# Tuning an antibody Fv against an HTH HARE-type domain

The binder covers a surface made of helices and the loops beside them, on an HTH HARE-type domain-containing protein from Bilateria. The helices offer aliphatic side chains, a histidine and a lysine, while the loops carry an arginine, an aspartate and hydrophobic residues such as methionine and proline.

The target sequence, possibly one domain of the full protein, is: MKDKQKRKKERTWAEAARMVLENFSDAPMTPKQILHVIQTKGLKEMSGTAPLACLVTMLHSQVRGDRVKNSIFFKLPGRMSLFTLKVLHSEIGLPSAAGR

The starting antibody Fv is: VH: EVQLVESGGGLVQPGGSLRLSCAASGFTFSDSDMNWVRQAPGKGLEWVGQIEMKVAGGTTHYAESVKGRFTISRDDSKNSLYLQMNSLKTEDTAVYYCARSDFLGDGIRYWGQGTTVTVSS VL: DIVMTQTPLSLSVTPGQPASISCKSSQSFLYKTLSSLVNWVLQKPGQSPQRLIYEASKRDSGVPDRFSGSGSGTDFTLKISRVEAEDVGVYYCMQELYTATFGQGTKLEIK

Predicted complex (target, then binder):
């Protein structure tokens, strides 16, 4: 019942990704993994023609440039596109092997 | 059908420079992370570096052995990947492969045929 | 960088017999999802490399089911249930977390 109502409110990609990272995983996730949960849990309507590209674009826009300060998202360093929330990142800790 | 065709290899002296190219077709090049991987004669595979797709910021990553000497670039309008190699050393002698990371999967999946670079005095 | 160590470095196998190749990473991955970034690559004589296994255990399209991958954490294994003549070549494990690194390679020969 409540999920139908929230779907009617046309949840943004950022809100859907936040819900996944906060509620459905205890580890950083790739955009593909995040999208899979969004789809299986019905967290956002798939009205567009490239949901993965939309999600990828949104996530990277939140972790680059001037938006980094105000974003809730954090991208782990390295070539792998793994995302988490800033609040969860401080609780999880960084991989020590990355040579940061 | 994914195709990656490297070119620009050849003989060069130590301290010299060389630019490799990779022509890509059969996929949306701008949505792919692209890699260079090399193999010295009789040796194993060594990852050289990666350039991310444009929406990810086009960020580059390099193996420590080439950092500061090699530069990866891309031209999405030409479906082309480049490797600029400067200050070449004899240990840079190898077959250089262009490789595509699968956008929907994880990691390097598609490989070109390779181009040979020989660094010899 | 994360070092990937393969054993054995050379393997001679009678056709129809099984083969097993071990790969160990120098560092433990901190997150469960990161251990799935291990791939297995085969380079047949005179050919470009080809991926066989991704995400530690998933076969690429067209790869025979006699190839299987397993493992997590620091320990990964590639198995061939029945080796065939076409399986000769060098097998590499690789990881792609922060940089990409390959194991030293395991040369498989038919005896």
């Amino acid at each position: 019942m409540k999920d139908k109502q929230k779907r009617k409110k046309e949840r943004t990609w950022a809100e859907a990704a936040r819900m996944v990272l906060e509620n459905f995983s205890d580890a950083p996730m790739t955009p593909k993994q995040i999208l899979h949960v969004i789809q299986t849990k019905g967290l956002k309507e798939m009205s567009g023609t490239a949901p993965l590209a939309c999600l990828v674009t949104m996530l990277h826009s939140q972790v680059r440039g001037d938006r980094v300060k105000n974003s809730i998202f954090f991208k782990l360093p390295g070539r792998m596109s793994l995302f988490t929330l800033k609040v969860l990142h401080s609780e999880i800790g960084l991989p020590s092997a990355a040579g940061r | 059908e994914v195709q990656l065709v490297e070119s620009g290899g050849g003989l060069v002296q130590p301290g010299g420079s060389l630019r490799l190219s990779c022509a890509a077709s059969g996929f949306t090049f701008s949505d792919s992370d692209m890699n260079w991987v090399r193999q010295a004669p009789g040796k194993g595979l060594e990852w050289v570096g990666q350039i991310e797709m444009k929406v990810a910021g086009g960020t580059t990553h390099y193996a420590e052995s080439v950092k500061g000497r090699f530069t990866i670039s891309r031209d999405d309008s030409k479906n082309s990947l480049y490797l600029q190699m400067n200050s070449l050393k004899t240990e840079d002698t190898a077959v250089y492969y262009c490789a595509r990371s699968d956008f929907l999967g994880d990691g390097i999946r598609y490989w070109g045929q390779g181009t040979t670079v020989t660094v010899s005095s | 960088d994360i070092v990937m160590t393969q054993t054995p470095l050379s393997l001679s196998v009678t056709p129809g017999q099984p083969a097993s190749i071990s790969c160990k990473s120098s560092q433990s991955f901190l997150y469960k999802t990161l251990s799935s970034l291990v791939n297995w690559v085969l380079q047949k004589p005179g050919q470009s490399p080809q991926r066989l296994i991704y995400e530690a255990s998933k076969r690429d399209s067209g790869v025979p089911d006699r190839f299987s991958g397993s493992g997590s954490g620091t320990d990964f294994t590639l198995k061939i249930s029945r080796v065939e003549a076409e399986d000769v070549g060098v097998y590499y494990c690789m990881q792609e977390l922060y940089t990409a690194t390959f194991g030293q390679g395991t040369k498989l020969e038919i005896k």

Residues are numbered sequentially along each chain shown, without an antibody numbering scheme. Every structure and binding outcome here is computed, and nothing has been measured.

Mutant 1. The first change is light-chain Leu97→Ile, in CDR-L3, where the leucine's backbone hydrogen-bonds to the backbone of target Arg79 and Met80. Predicted affinity is higher than for the starting design, and the change is kept. Isoleucine preserves those bonds. Nearby, heavy-chain Gln50 gains a hydrogen bond to the backbone of target Arg79 and heavy-chain Ser101 also bonds to that residue, while light-chain Ala100 loses contact with it. The benefit may be indirect, with the β-branched side chain adjusting how the arginine sits between the chains.

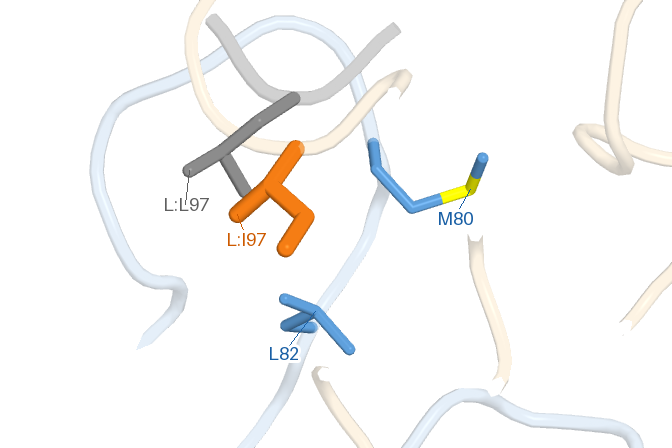
Light-chain Leu97→Ile beside target Met80 and Leu82, with the old side chain in gray, the new one in orange and target residues in blue. In every panel, a dashed line is a polar contact in that particular model; only those that persist from model to model count as bonds in the text.

Mutant 2. Heavy-chain Ala56→Phe puts an aromatic ring in CDR-H2, where a methyl group rests against target His60. This is predicted to be severely damaging, and alanine stays. The mutant cannot be placed reliably on the target, so there are no new contacts to read. A plausible inference is that the loop lies too close to the target helix to accommodate a ring.

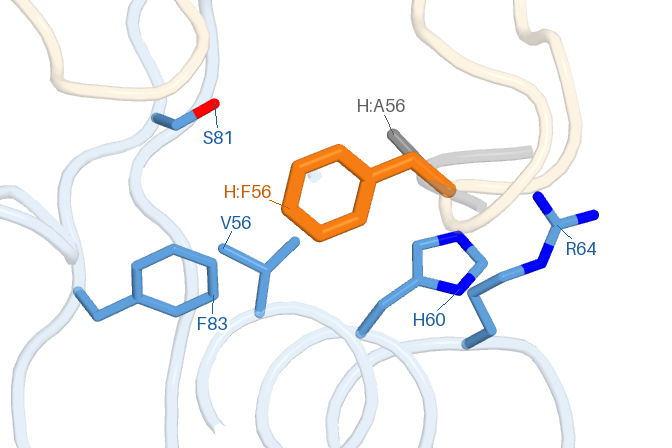
Heavy-chain Ala56→Phe with target Val56, His60, Arg64, Ser81 and Phe83.

Mutant 3. Light-chain Tyr98→Phe removes the hydroxyl from a CDR-L3 residue whose backbone pairs with that of target Arg79. Predicted affinity is far lower than for the best design so far, and the change is dropped. No dependable binding arrangement emerges. Phenylalanine could make the same backbone bond, so the known contacts do not explain why the hydroxyl matters so much.

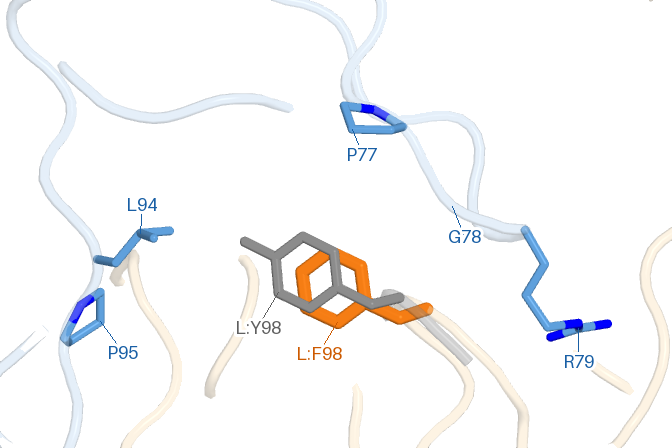
Light-chain Tyr98→Phe among target Pro77, Gly78, Arg79, Leu94 and Pro95.

Mutant 4. Next comes heavy-chain Ser101→Asp / light-chain Thr33→Ser. The serine, in CDR-H3, hydrogen-bonds to target Arg79; the threonine, in CDR-L1, bonds to the backbone of target Pro28 and leans on target Gln33. The pair is predicted to be advantageous, and both changes are carried forward. The aspartate forms a salt bridge with target Arg79, while the new serine only grazes target Asp26 and Ala27. Heavy-chain Ile108 now meets the arginine, although heavy-chain Gln50 loses its hydrogen bond there and heavy-chain His61 its packing. Pairing the arginine's positive charge with a carboxylate is an attractive explanation, but the effects of the two changes cannot be separated.

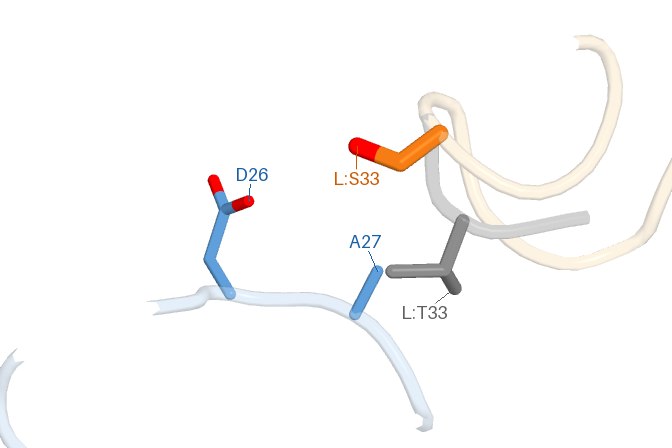
Light-chain Thr33→Ser near target Asp26 and Ala27, with the old binder laid onto the new pose.

Mutant 5. Light-chain Lys32→Arg alters a CDR-L1 residue that only brushes target Asp26. Predicted affinity is essentially unchanged, so lysine is retained. The arginine makes a salt bridge with target Asp26, but heavy-chain Asp102 loses its bridge to target Lys32, and light-chain Tyr31 loses a hydrogen bond to target His89. The gain and the losses may simply cancel, which is a reason to check the whole interface whenever a new bond appears.

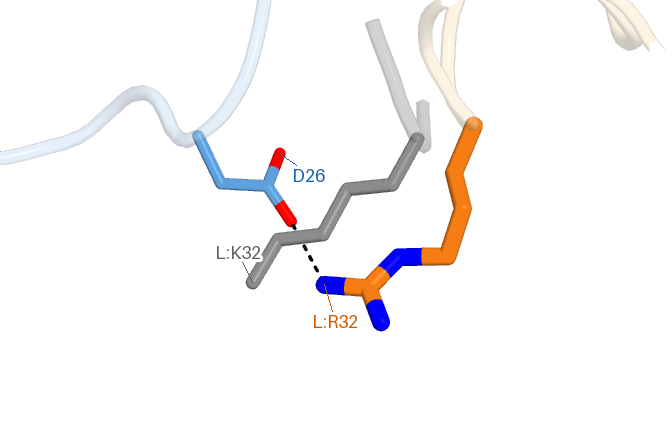
Light-chain Lys32→Arg next to target Asp26.

Mutant 6. Light-chain Tyr31→Lys replaces a CDR-L1 ring that lies against target Ala27, Pro28, Leu76, His89 and Ile92 and hydrogen-bonds to that histidine. The change is predicted to be tolerated, with no clear gain, and is not adopted. Lysine settles against target Asp26 and Ala27, and light-chain Ser33 gains a backbone hydrogen bond to target Gln33, while light-chain Glu96 loses its backbone bond to target Arg79. The tyrosine's broad contact appears to be replaceable, despite looking important.

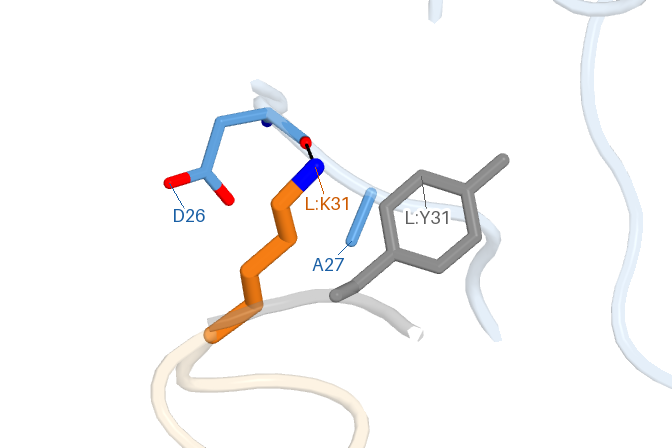
Light-chain Tyr31→Lys by target Asp26 and Ala27, with the old binder superimposed on the new pose.

Mutant 7. This mutant carries heavy-chain Asn35→Gln / Asp102→Thr. The asparagine, in CDR-H1, hydrogen-bonds to target Arg79, and the aspartate, in CDR-H3, forms a salt bridge with target Lys32. Predicted affinity is lower, and neither change is kept. The longer glutamine hardly engages the arginine, and threonine holds the lysine only through a backbone hydrogen bond. Heavy-chain Val55 and Phe103 also give up contacts with target Thr57 and Leu52, respectively. Poorer amide geometry, the missing charge or both could be responsible.

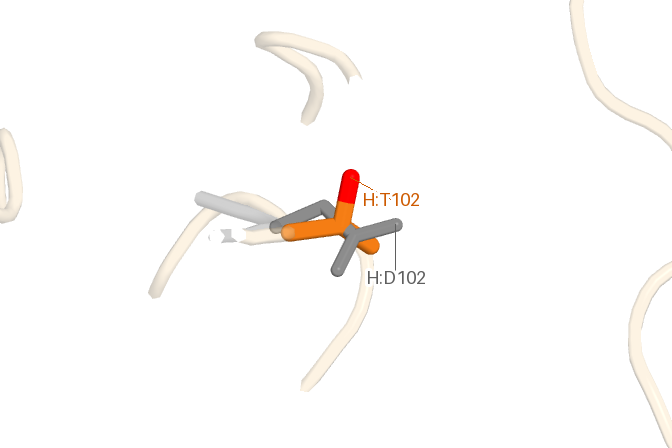
Heavy-chain Asp102→Thr, with no target residue close enough to be drawn.

Mutant 8. Light-chain Glu96→Tyr changes a CDR-L3 residue that holds target Arg79 by a salt bridge and a backbone hydrogen bond. It is predicted to be damaging, so glutamate remains. Tyrosine keeps the backbone bond and rests on target Met80, but cannot supply a negative charge. Heavy-chain Asp102 also loses its bridge to target Lys32. The likely lesson is that added hydrophobic contact here does not repay the loss of the arginine's charge partner.

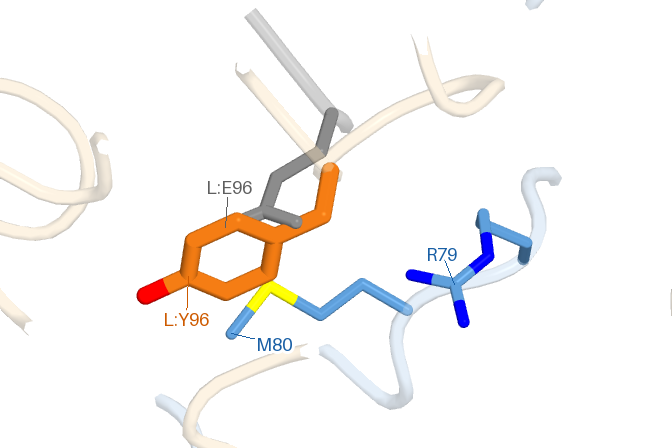
Light-chain Glu96→Tyr with target Arg79 and Met80.

Mutant 9. Heavy-chain Gly57→Asp / Ile108→Tyr alters a CDR-H2 glycine in faint contact with target Arg64 and a CDR-H3 isoleucine that sits against target Arg79. Predicted affinity is much lower, and the pair is discarded. The modelled complex is too uncertain to show contacts. Aspartate might disturb a turn that needs glycine's flexibility, or tyrosine might crowd target Arg79, but neither idea is tested alone.

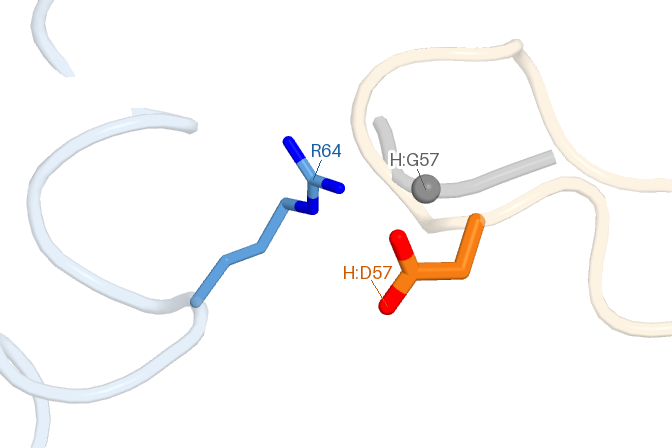
Heavy-chain Gly57→Asp near target Arg64, with the mutant laid onto the earlier design's pose.

Mutant 10. Light-chain Leu30→Lys / Tyr31→Thr returns to CDR-L1. The leucine just reaches target Ile92, and the tyrosine covers target Ala27, Pro28, Leu76, His89 and Ile92. Together they give higher predicted affinity, and this becomes the best design so far. Both new side chains make only glancing contact, lysine with target Gly93 and threonine with target Asp26 and Ala27. However, light-chain Gln27 now lies on target Pro95 and bonds to the backbone of target Ser96, and heavy-chain His61 returns to target Arg79. The loop may be settling better against the target's C-terminal stretch, enough to outweigh the loss of the bridge from heavy-chain Asp102 to target Lys32. Neither change can take the credit alone.

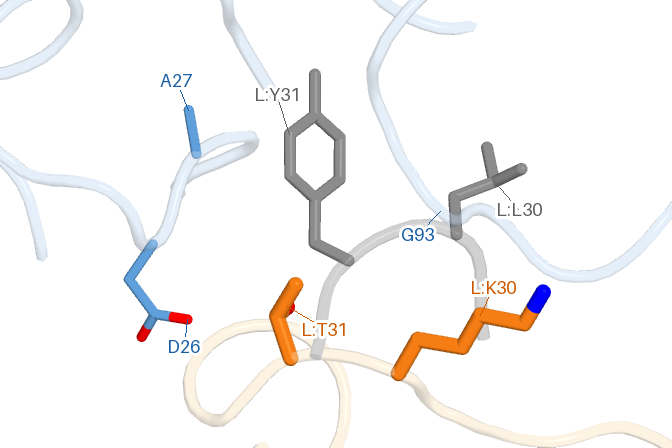
Light-chain Leu30→Lys / Tyr31→Thr with target Asp26, Ala27 and Gly93, the old binder overlaid on the new pose.

Mutant 11. Heavy-chain Leu104→Gly removes a CDR-H3 side chain that covers the hydrophobic patch of target Leu52, Ala53 and Val56. The change is predicted to be advantageous and is adopted. Glycine makes a backbone-to-backbone hydrogen bond with target Lys32, heavy-chain Asp102 regains its bridge to that lysine, and heavy-chain Phe103 takes over target Ala53 and Val56. In exchange, light-chain Glu55 loses its bridge to the lysine and heavy-chain Ile108 leaves target Arg79. Glycine probably lets the loop approach more closely while its aromatic neighbour keeps the patch covered.

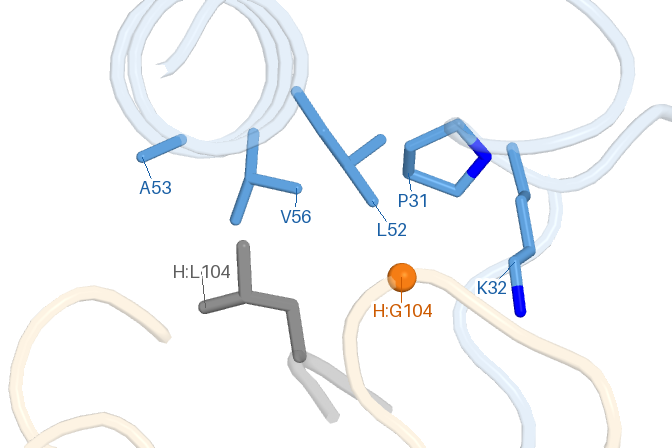
Heavy-chain Leu104→Gly with target Pro31, Lys32, Leu52, Ala53 and Val56.

Mutant 12. Heavy-chain Gly57→Ala / light-chain Glu96→Tyr changes the glycine that skims target Arg64 and the glutamate that pairs with target Arg79. Compared with the best design so far, predicted affinity is lower, and both changes are set aside. Alanine contacts target Arg64 and tyrosine contacts target Met80, but the glutamate's salt bridge and backbone bond are gone. So are the backbone bonds from light-chain Ile97 to target Arg79 and Met80. The result agrees with mutant 8 and leaves the alanine's own effect unknown.

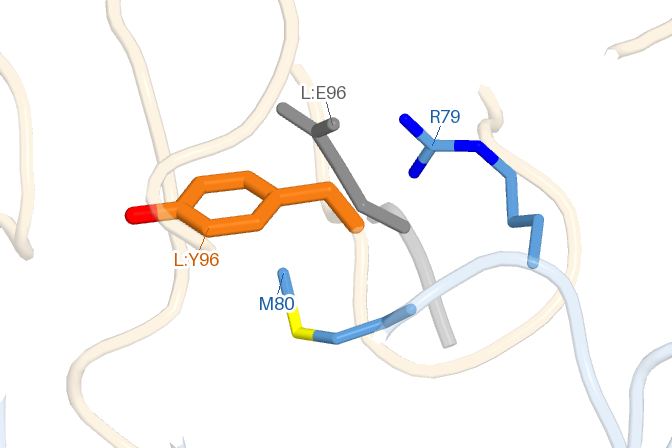
Light-chain Glu96→Tyr beside target Arg79 and Met80.

Mutant 13. Heavy-chain Gly104→Thr / Asp106→Lys alters CDR-H3 partners of target Lys32: the glycine bonds to its backbone, and the aspartate pairs with its charge. The combination is predicted to be highly damaging and is not kept. Threonine only grazes target Thr30, Lys32 and Gln33, the new lysine finds no lasting partner, and heavy-chain Asp102 loses its salt bridge too. A branched side chain may hold the loop away, and a positive charge may repel the target lysine, though their shares are unresolved.

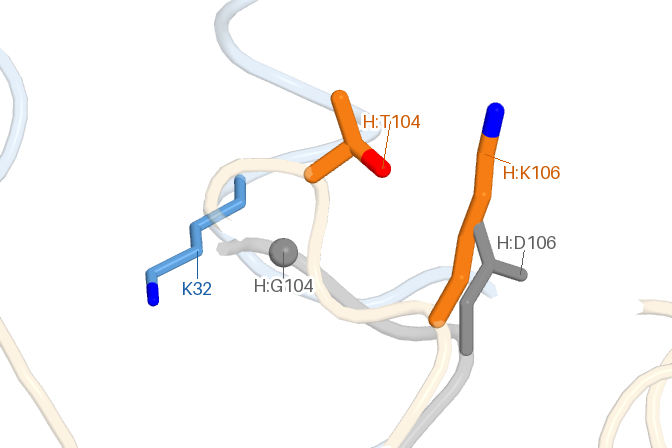
Heavy-chain Gly104→Thr / Asp106→Lys around target Lys32, with the old binder laid onto the new pose.

Mutant 14. Light-chain Thr31→Ser trims a methyl group from a residue loosely touching target Ser25, Asp26 and Ala27. Predicted affinity stays about level, and threonine is retained. Serine sits just as lightly by target Asp26, Ala27 and Pro28. Elsewhere the light chain gains packing on target Leu82 and Thr30 but loses hydrogen bonds to the backbone of target Pro95 and Ser96. As with mutant 6, this position seems to accept varied side chains.

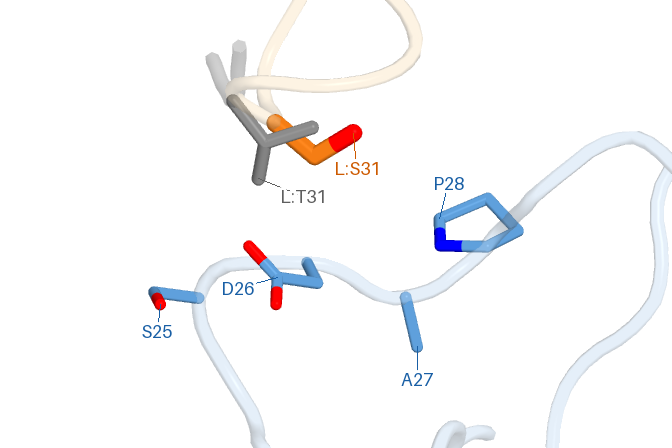
Light-chain Thr31→Ser alongside target Ser25, Asp26, Ala27 and Pro28.

Mutant 15. Heavy-chain Ala56→Glu places a longer, acidic side chain where alanine meets target His60. Predicted affinity is lower, so alanine stays. Glutamate still lies against the histidine but gains no salt bridge, despite target Arg64 being nearby. The contacts shift little and offer no clear explanation. Taken with mutant 2, the result suggests that this site has room mainly for a small residue.

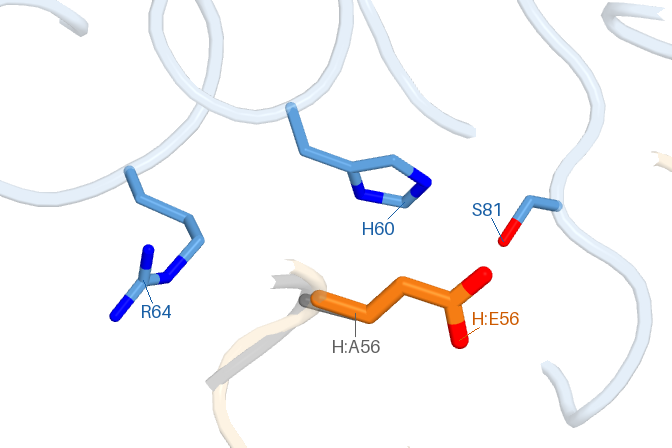
Heavy-chain Ala56→Glu with target His60, Arg64 and Ser81.

The best design overall is mutant 11, which carries heavy-chain Ser101→Asp / Leu104→Gly and light-chain Leu30→Lys / Tyr31→Thr / Thr33→Ser / Leu97→Ile. Its predicted affinity is far higher than that of the starting design, and its interface is modelled with confidence.

Its sequence is: VH: EVQLVESGGGLVQPGGSLRLSCAASGFTFSDSDMNWVRQAPGKGLEWVGQIEMKVAGGTTHYAESVKGRFTISRDDSKNSLYLQMNSLKTEDTAVYYCARDDFGGDGIRYWGQGTTVTVSS VL: DIVMTQTPLSLSVTPGQPASISCKSSQSFKTKSLSSLVNWVLQKPGQSPQRLIYEASKRDSGVPDRFSGSGSGTDFTLKISRVEAEDVGVYYCMQEIYTATFGQGTKLEIK

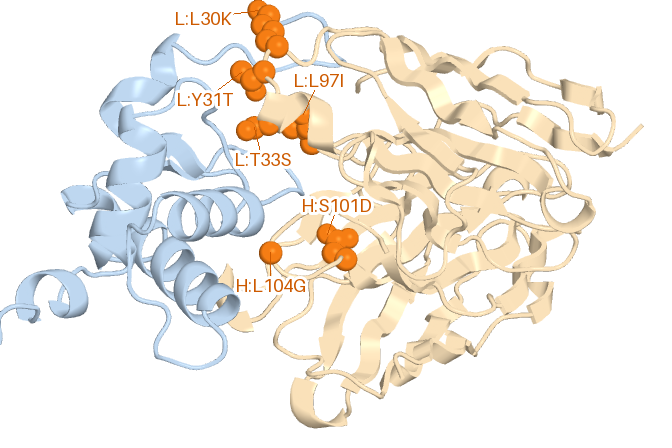
The whole final complex, with the target in pale blue, the binder in pale orange and the side chains that differ from the start as orange spheres.

The predictions favor a binder built around target Arg79. Acidic side chains at light-chain 96 and heavy-chain 101 pair with its charge, heavy-chain Asn35 and Gln50 add hydrogen bonds, and heavy-chain Trp47 and His61 pack around it. Light-chain 97 and 98 bond to the backbone of the same target loop, with isoleucine preferred to leucine at the first and tyrosine strongly preferred to phenylalanine at the second. That tyrosine also covers target Pro77, Leu94 and Pro95.

At target Lys32, the favored arrangement is an acidic CDR-H3, with heavy-chain Asp102 and Asp106 on either side of Gly104, and aromatic heavy-chain Phe103 over target Leu52, Ala53 and Val56. Opposite target His60, the predictions favor a small residue at heavy-chain 56. CDR-L1 allows more freedom, accepting several polar side chains at light-chain 31 and either lysine or arginine at light-chain 32.

The changes to avoid, on these predictions, are enlarging heavy-chain Ala56, removing the hydroxyl of light-chain Tyr98 and trading the charge of light-chain Glu96 for an aromatic ring. Lengthening heavy-chain Asn35, replacing the CDR-H3 acids that face target Lys32, and adding bulk at heavy-chain 57 or 108 also look unfavorable, although that evidence comes only from paired changes.